Side-chain choices in a minibinder against a bacterial transcriptional regulator

A serine on one helix of the target, a bacterial transcriptional regulator, offers a binder two places to hydrogen-bond: its hydroxyl and its backbone. Around it lie aromatic rings, small alanines and charges of both signs.

The target sequence is: MLGRTYDAQNCSIARALEVVGERWSLLIMRDAIFMGVTRFSDFQRRLGLAANILATRLDGFVAAGLMERRKYSEHPDHYEYLLTEKGRAIQPVLVALTMWGDRWAAPDGPPVVYEHAGCGGEIEQAITCSACAESLHPDHVVSRGEPQILPRPTASRRERPSARR

The starting design, a 90-residue helical minibinder, is: SPRPYTPAEQEFADYFTDVVYNAAIDRGVNPDNAEIAAAAEALIRRLADALRDGDLDEAGRALREMIRLGFVSEDTARYLYERVREFVEQ

Predicted starting complex, target first:
Amino acid sequence: MLGRTYDAQNCSIARALEVVGERWSLLIMRDAIFMGVTRFSDFQRRLGLAANILATRLDGFVAAGLMERRKYSEHPDHYEYLLTEKGRAIQPVLVALTMWGDRWAAPDGPPVVYEHAGCGGEIEQAITCSACAESLHPDHVVSRGEPQILPRPTASRRERPSARR
Amino acid sequence: SPRPYTPAEQEFADYFTDVVYNAAIDRGVNPDNAEIAAAAEALIRRLADALRDGDLDEAGRALREMIRLGFVSEDTARYLYERVREFVEQ
Repeated sequence: MLGRTYDAQNCSIARALEVVGERWSLLIMRDAIFMGVTRFSDFQRRLGLAANILATRLDGFVAAGLMERRKYSEHPDHYEYLLTEKGRAIQPVLVALTMWGDRWAAPDGPPVVYEHAGCGGEIEQAITCSACAESLHPDHVVSRGEPQILPRPTASRRERPSARR
Repeated sequence: SPRPYTPAEQEFADYFTDVVYNAAIDRGVNPDNAEIAAAAEALIRRLADALRDGDLDEAGRALREMIRLGFVSEDTARYLYERVREFVEQ
């Protein structure tokens, strides 16, 4: 079904969503990053999702370079899905998402607490300016340029025969 | 309704799940198809239920069906059968 809904969007957010924007995808990454889950059965049991959906998501993460499938024993062969550096780089996105969820979508308070491993302190995220080093209020971050709405190519389409082209 | 699995039986159910899905992926039996994935899940449950119930004939039947559907090789099925037999005959 998907990964094609953003072909007209020329922006990095759209490209990221094509990798991690499907249902379950960020929860699988959460369990891999924070809970160290590597095995199909552990992902399935923790999340309760259908096996075909889990298989599709993990295959997509391997294809996108977020995970690699590695054999760790034989008789019979057993595999793990291990995070790559690219996959681990999603961690700050998950922290930002959970902070938003804790504030706006957790009527009974935060169900999981994320802490600094060194001192146990609460995690905060700040946007800083690379030139002046100030921490910025979100209203003071502006964009230069716009996500372009690209015209459909007339010569070659990635995958849609067209309803309209 | 059958009793829940013990912790040891659940460890085998997880083990069967990992072995069968890894083998199916390696053999190109695409588990992203919902009907194929449902068939694999049902056979894994049959095997785990057979282990729980001590039913080696049913374990053999589930494993032969896994071979027939291409989920596992004969060598893998024999290995899994031996693990079930060892557990049941303890």

All structures and binding outcomes here come from computation, not measurement. Each variant is compared with its parent, the best design so far, and substitutions always refer to the binder.

The first variant combines D14H and N22D in helix 1. Binder D14 touches that serine, target S41, and forms a salt bridge with target R45, while N22 rests against target Y79. This binder is predicted to bind about as strongly as the parent, which stays. H14 gives up the salt bridge and D22 gains one with target R69, so the two changes may cancel.

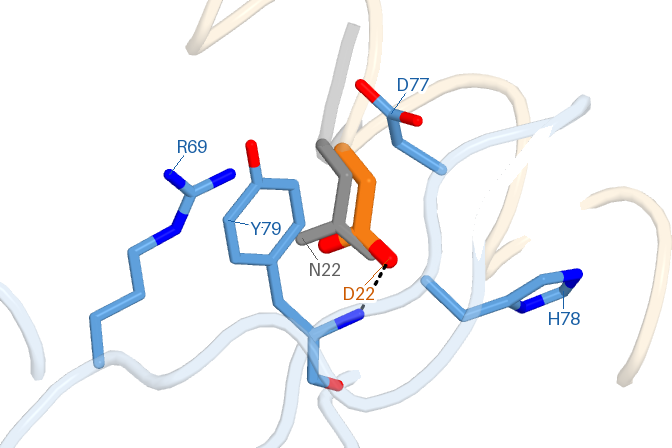
N22D beside target R69, D77, H78 and Y79, with the old side chain gray, the new one orange and target residues blue. These views use one predicted model apiece and draw its polar contacts as dashes; a bond that most other predictions lack is treated as absent in the text.

Next come Y15I, in helix 1, and D32F, in the following loop. Y15 lies against target H78, and D32 grazes target N52 and T56. With both in place, predicted binding is stronger, and this variant becomes the parent. I15 makes no steady contact, whereas F32 settles against target A55, T56 and D59. Removing a negative charge near D59 may help, but neither substitution can be credited alone.

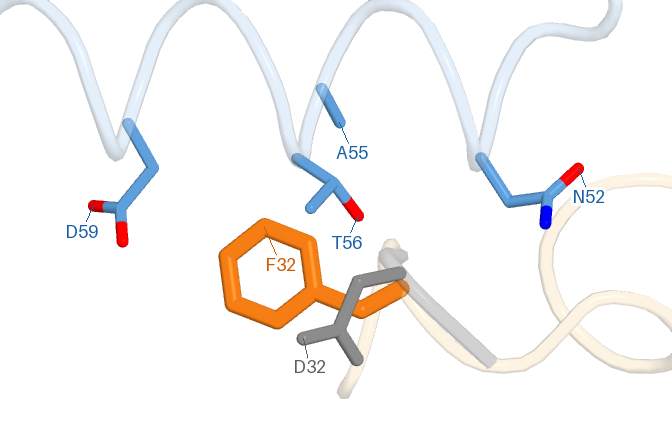
D32F beside target N52, A55, T56 and D59.

N22Y and N33Y replace two asparagines, the first touching target Y79 and the second, in the loop, skimming target N52. The variant behaves in the model as a severely compromised binder and is dropped. No reliable bound arrangement emerges. Crowding at position 22 is plausible, though either tyrosine could be responsible.

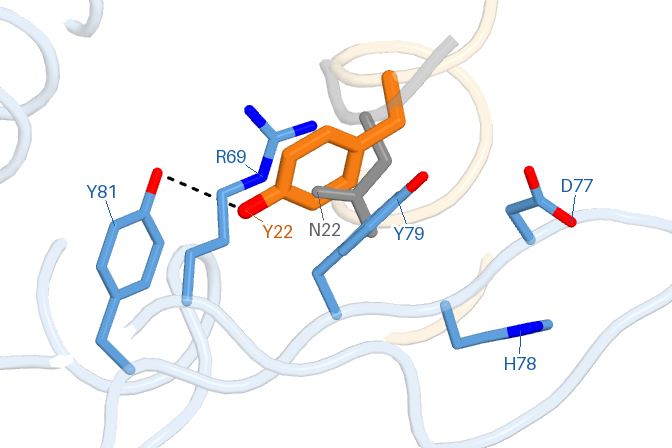
N22Y among target R69, D77, H78, Y79 and Y81.

D18N and Y21F both alter helix 1. D18 hydrogen-bonds to the side chain and backbone of target S41, and Y21 leans on target F40 and A51. This binder is predicted to bind far more weakly than the parent and is set aside. Its placement is uncertain. An amide may be a poor replacement for a carboxylate that accepts both hydrogen bonds, although the lost tyrosine hydroxyl could also matter.

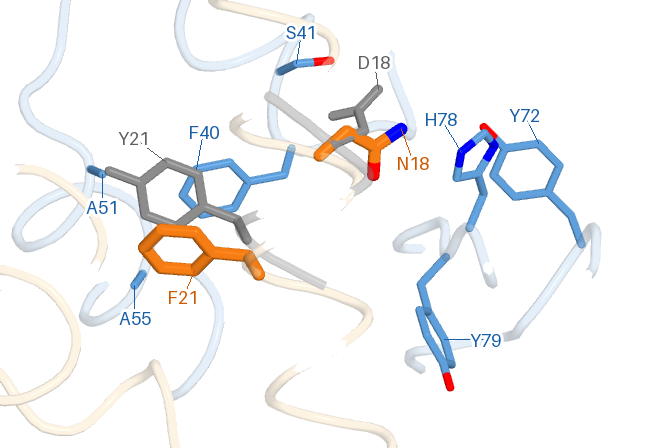
D18N and Y21F near target F40, S41, A51 and Y79.

P31V replaces a loop proline that sits against target A55. With valine in place, computed binding is far stronger, and the substitution is carried forward. V31 only brushes target N52 and A55, while binder N22 gains a hydrogen bond to the backbone of target D77. These contacts hardly explain so large a gain; perhaps releasing proline's backbone constraint lets the loop settle better.

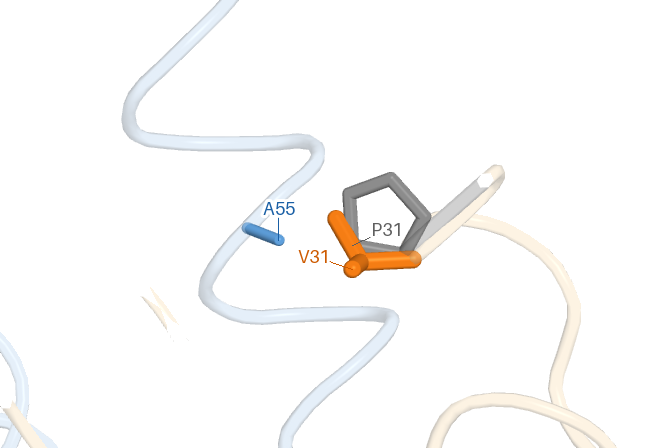
P31V next to target A55.

D75E lengthens a helix 4 side chain that has no steady target contact. The variant is modelled as equivalent to the parent and is not kept. E75 just reaches target H75, probably too lightly to matter.

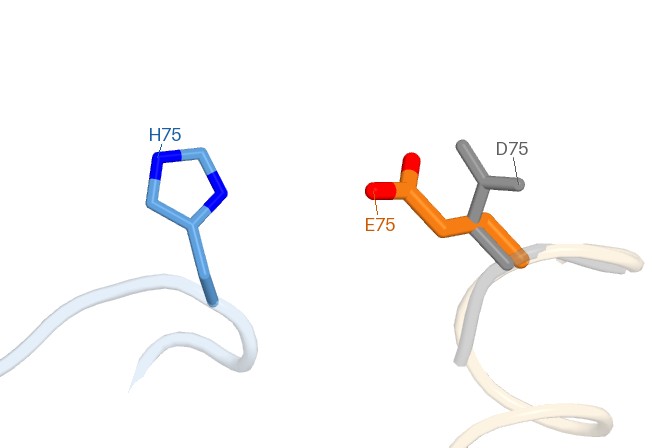
D75E next to target H75.

Y21M exchanges the ring lying on target F40 and A51 for a flexible, nonpolar chain. This binder is predicted to bind more strongly than the parent and takes its place. M21 touches the same residues, and binder N22 loses its hydrogen bond to target D77. Methionine may mould itself to this hydrophobic patch better than a rigid ring can.

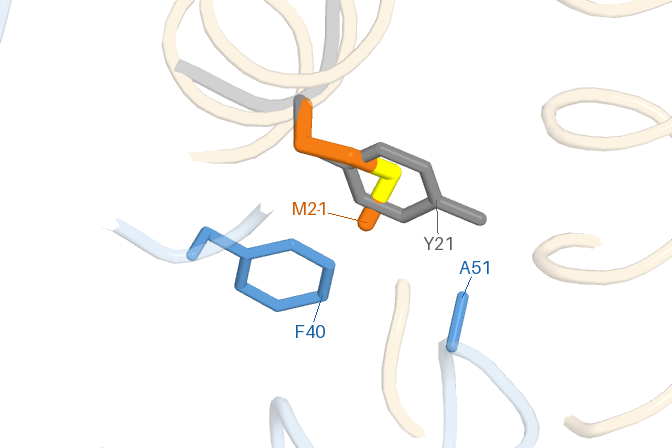
Y21M against target F40 and A51.

N22W puts the largest side chain where asparagine meets target Y79. With it in place, binding is expected to be weaker, so the parent stays. W22 contacts target R69, D77 and Y79, but binder D26 loses its salt bridge to R69 and its hydrogen bond to target Y79. The indole seems to gain its contacts at the expense of a neighbour's more valuable ones.

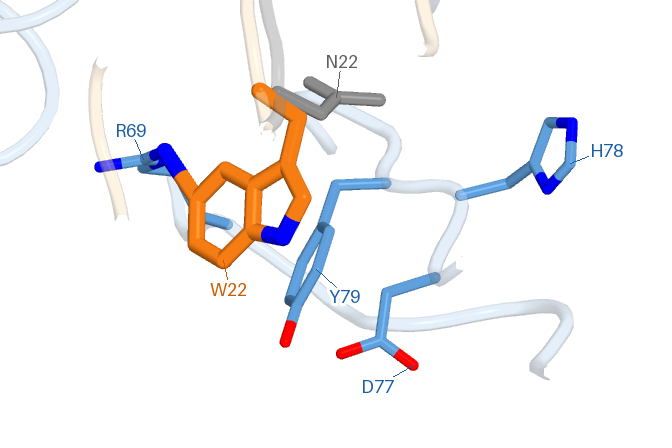
N22W among target R69, D77, H78 and Y79.

V31L and F32S change adjacent loop residues. V31 lightly touches target A51, N52 and A55, and F32 covers target A55, T56 and D59. The variant behaves computationally like the parent, which is retained. Both new side chains make only glancing contact, while binder N22 gains hydrogen bonds to target R69 and M21 slips off target A51. Gains and losses may balance.

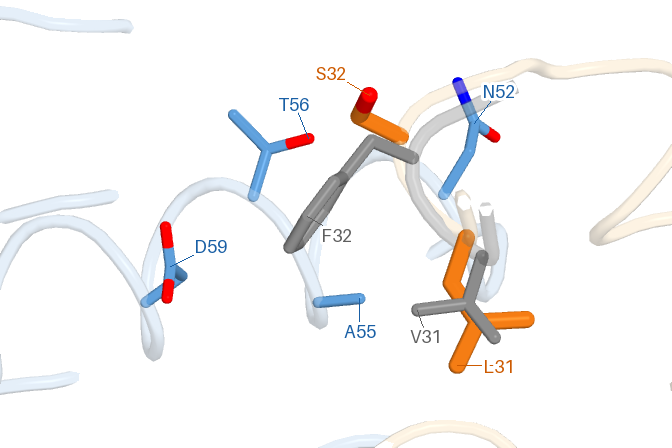
V31L and F32S beside target N52, A55, T56 and D59.

F32S alone removes the ring from target A55, T56 and D59. This binder is predicted to bind about as strongly as the parent, and F32 remains. S32 hydrogen-bonds to target T56, and binder V31 closes onto target A55. The ring thus appears dispensable, suggesting that the earlier paired gain owed more to losing aspartate, or to Y15I.

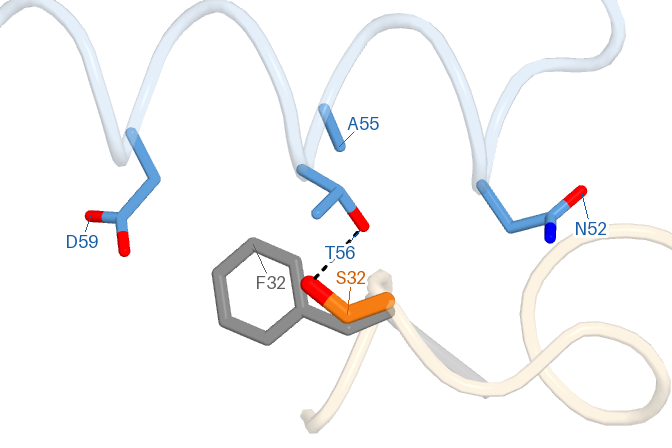
F32S beside target N52, A55, T56 and D59.

The same F32S is then paired with D57A, at a helix 3 position without steady target contact. With both in place, modelled binding is about the same, and neither is adopted. S32 again bonds to target T56, and A57 stays clear of the target, which probably explains its lack of effect.

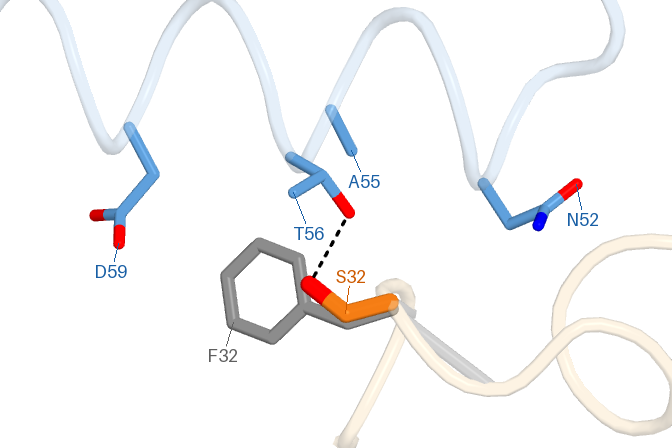
F32S, from the variant with D57A, near target N52, A55, T56 and D59.

D18F swaps the aspartate bonded to target S41 for an aromatic ring. The prediction is a badly compromised binder, which is discarded. The model finds no dependable way to dock it. Phenylalanine's side chain cannot make those hydrogen bonds, and together with the D18N variant this points to a need for a small, charged acceptor.

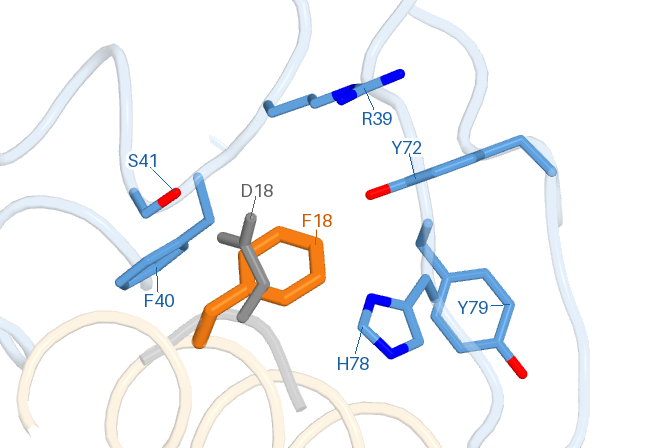
D18F near target R39, F40, S41 and Y79.

F32D and E41R alter charge at two sites. F32 lies against target A55, T56 and D59, and binder E41, in helix 2, hydrogen-bonds to target Q44 and the backbone of A51. This binder is predicted to bind far more weakly, and the parent stands. No trustworthy complex results. Aspartate may be repelled by target D59, and arginine may break the glutamate's bonds, but the effects cannot be separated.

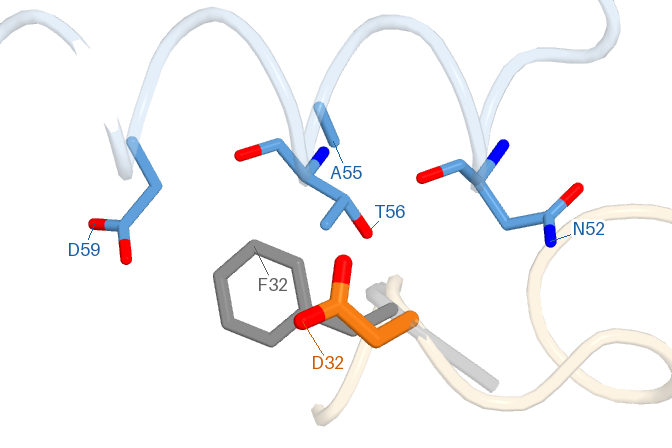
F32D, with the variant laid onto the parent's pose, near target N52, A55, T56 and D59.

N33Q extends a loop amide that grazes target N52. With it in place, expected binding is essentially unchanged, and N33 is kept. Q33 makes the same faint contact, as suits a peripheral position.

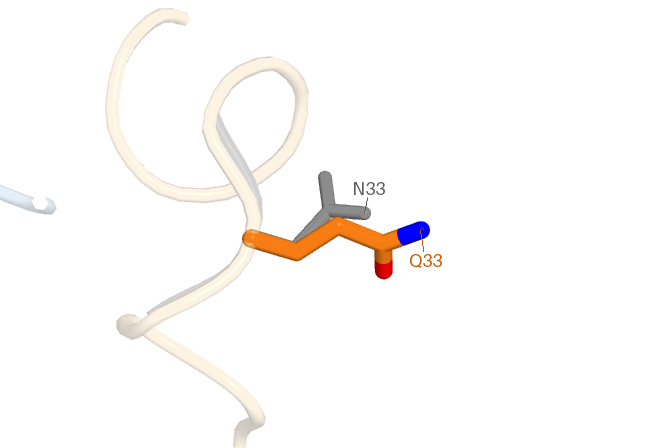
N33Q, with no target residue close enough to be drawn.

A37G removes a helix 2 methyl group nestled against target A51 and N52. The variant is computed to be equivalent to the parent and is not taken up. G37 scarcely touches either residue, so the methyl seems to contribute little.

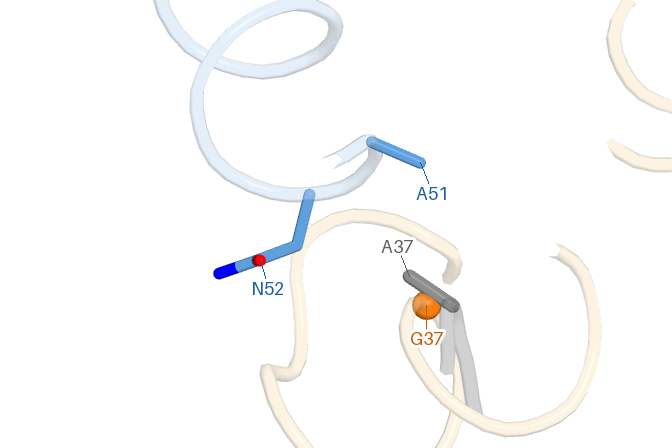
A37G beside target A51 and N52.

The best design carries Y15I, Y21M, P31V and D32F, and is predicted to bind far more strongly than the start, through a confidently modelled interface. Its sequence is: SPRPYTPAEQEFADIFTDVVMNAAIDRGVNVFNAEIAAAAEALIRRLADALRDGDLDEAGRALREMIRLGFVSEDTARYLYERVREFVEQ

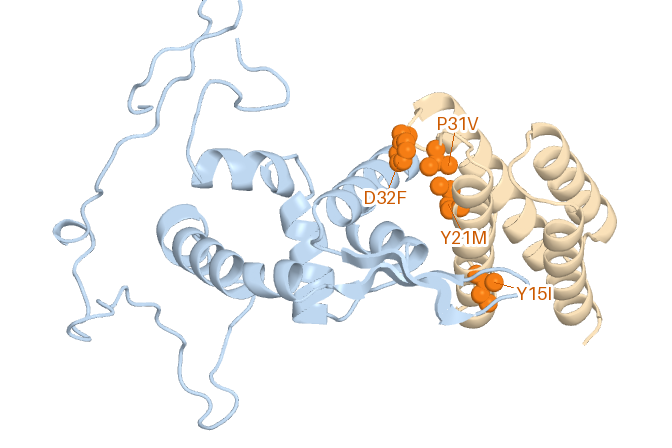
The whole final complex, with the target pale blue, the binder pale orange and side chains that differ from the start as orange spheres.

The predictions favor a binder whose first helix carries most of the interface: aspartate at 18 for target S41, flexible, nonpolar methionine at 21 for target F40 and A51, and a compact residue at 22 that leaves D26 free to reach target R69 and Y79. Binder E41 adds hydrogen bonds to target Q44 and A51, though its contribution is not isolated. In the loop, they favor valine at 31, with leucine apparently tolerated, and either phenylalanine or serine at 32. They argue against proline at 31, bulky rings at 18 or 22 and, less certainly, asparagine at 18, arginine at 41 or a negative charge facing target D59.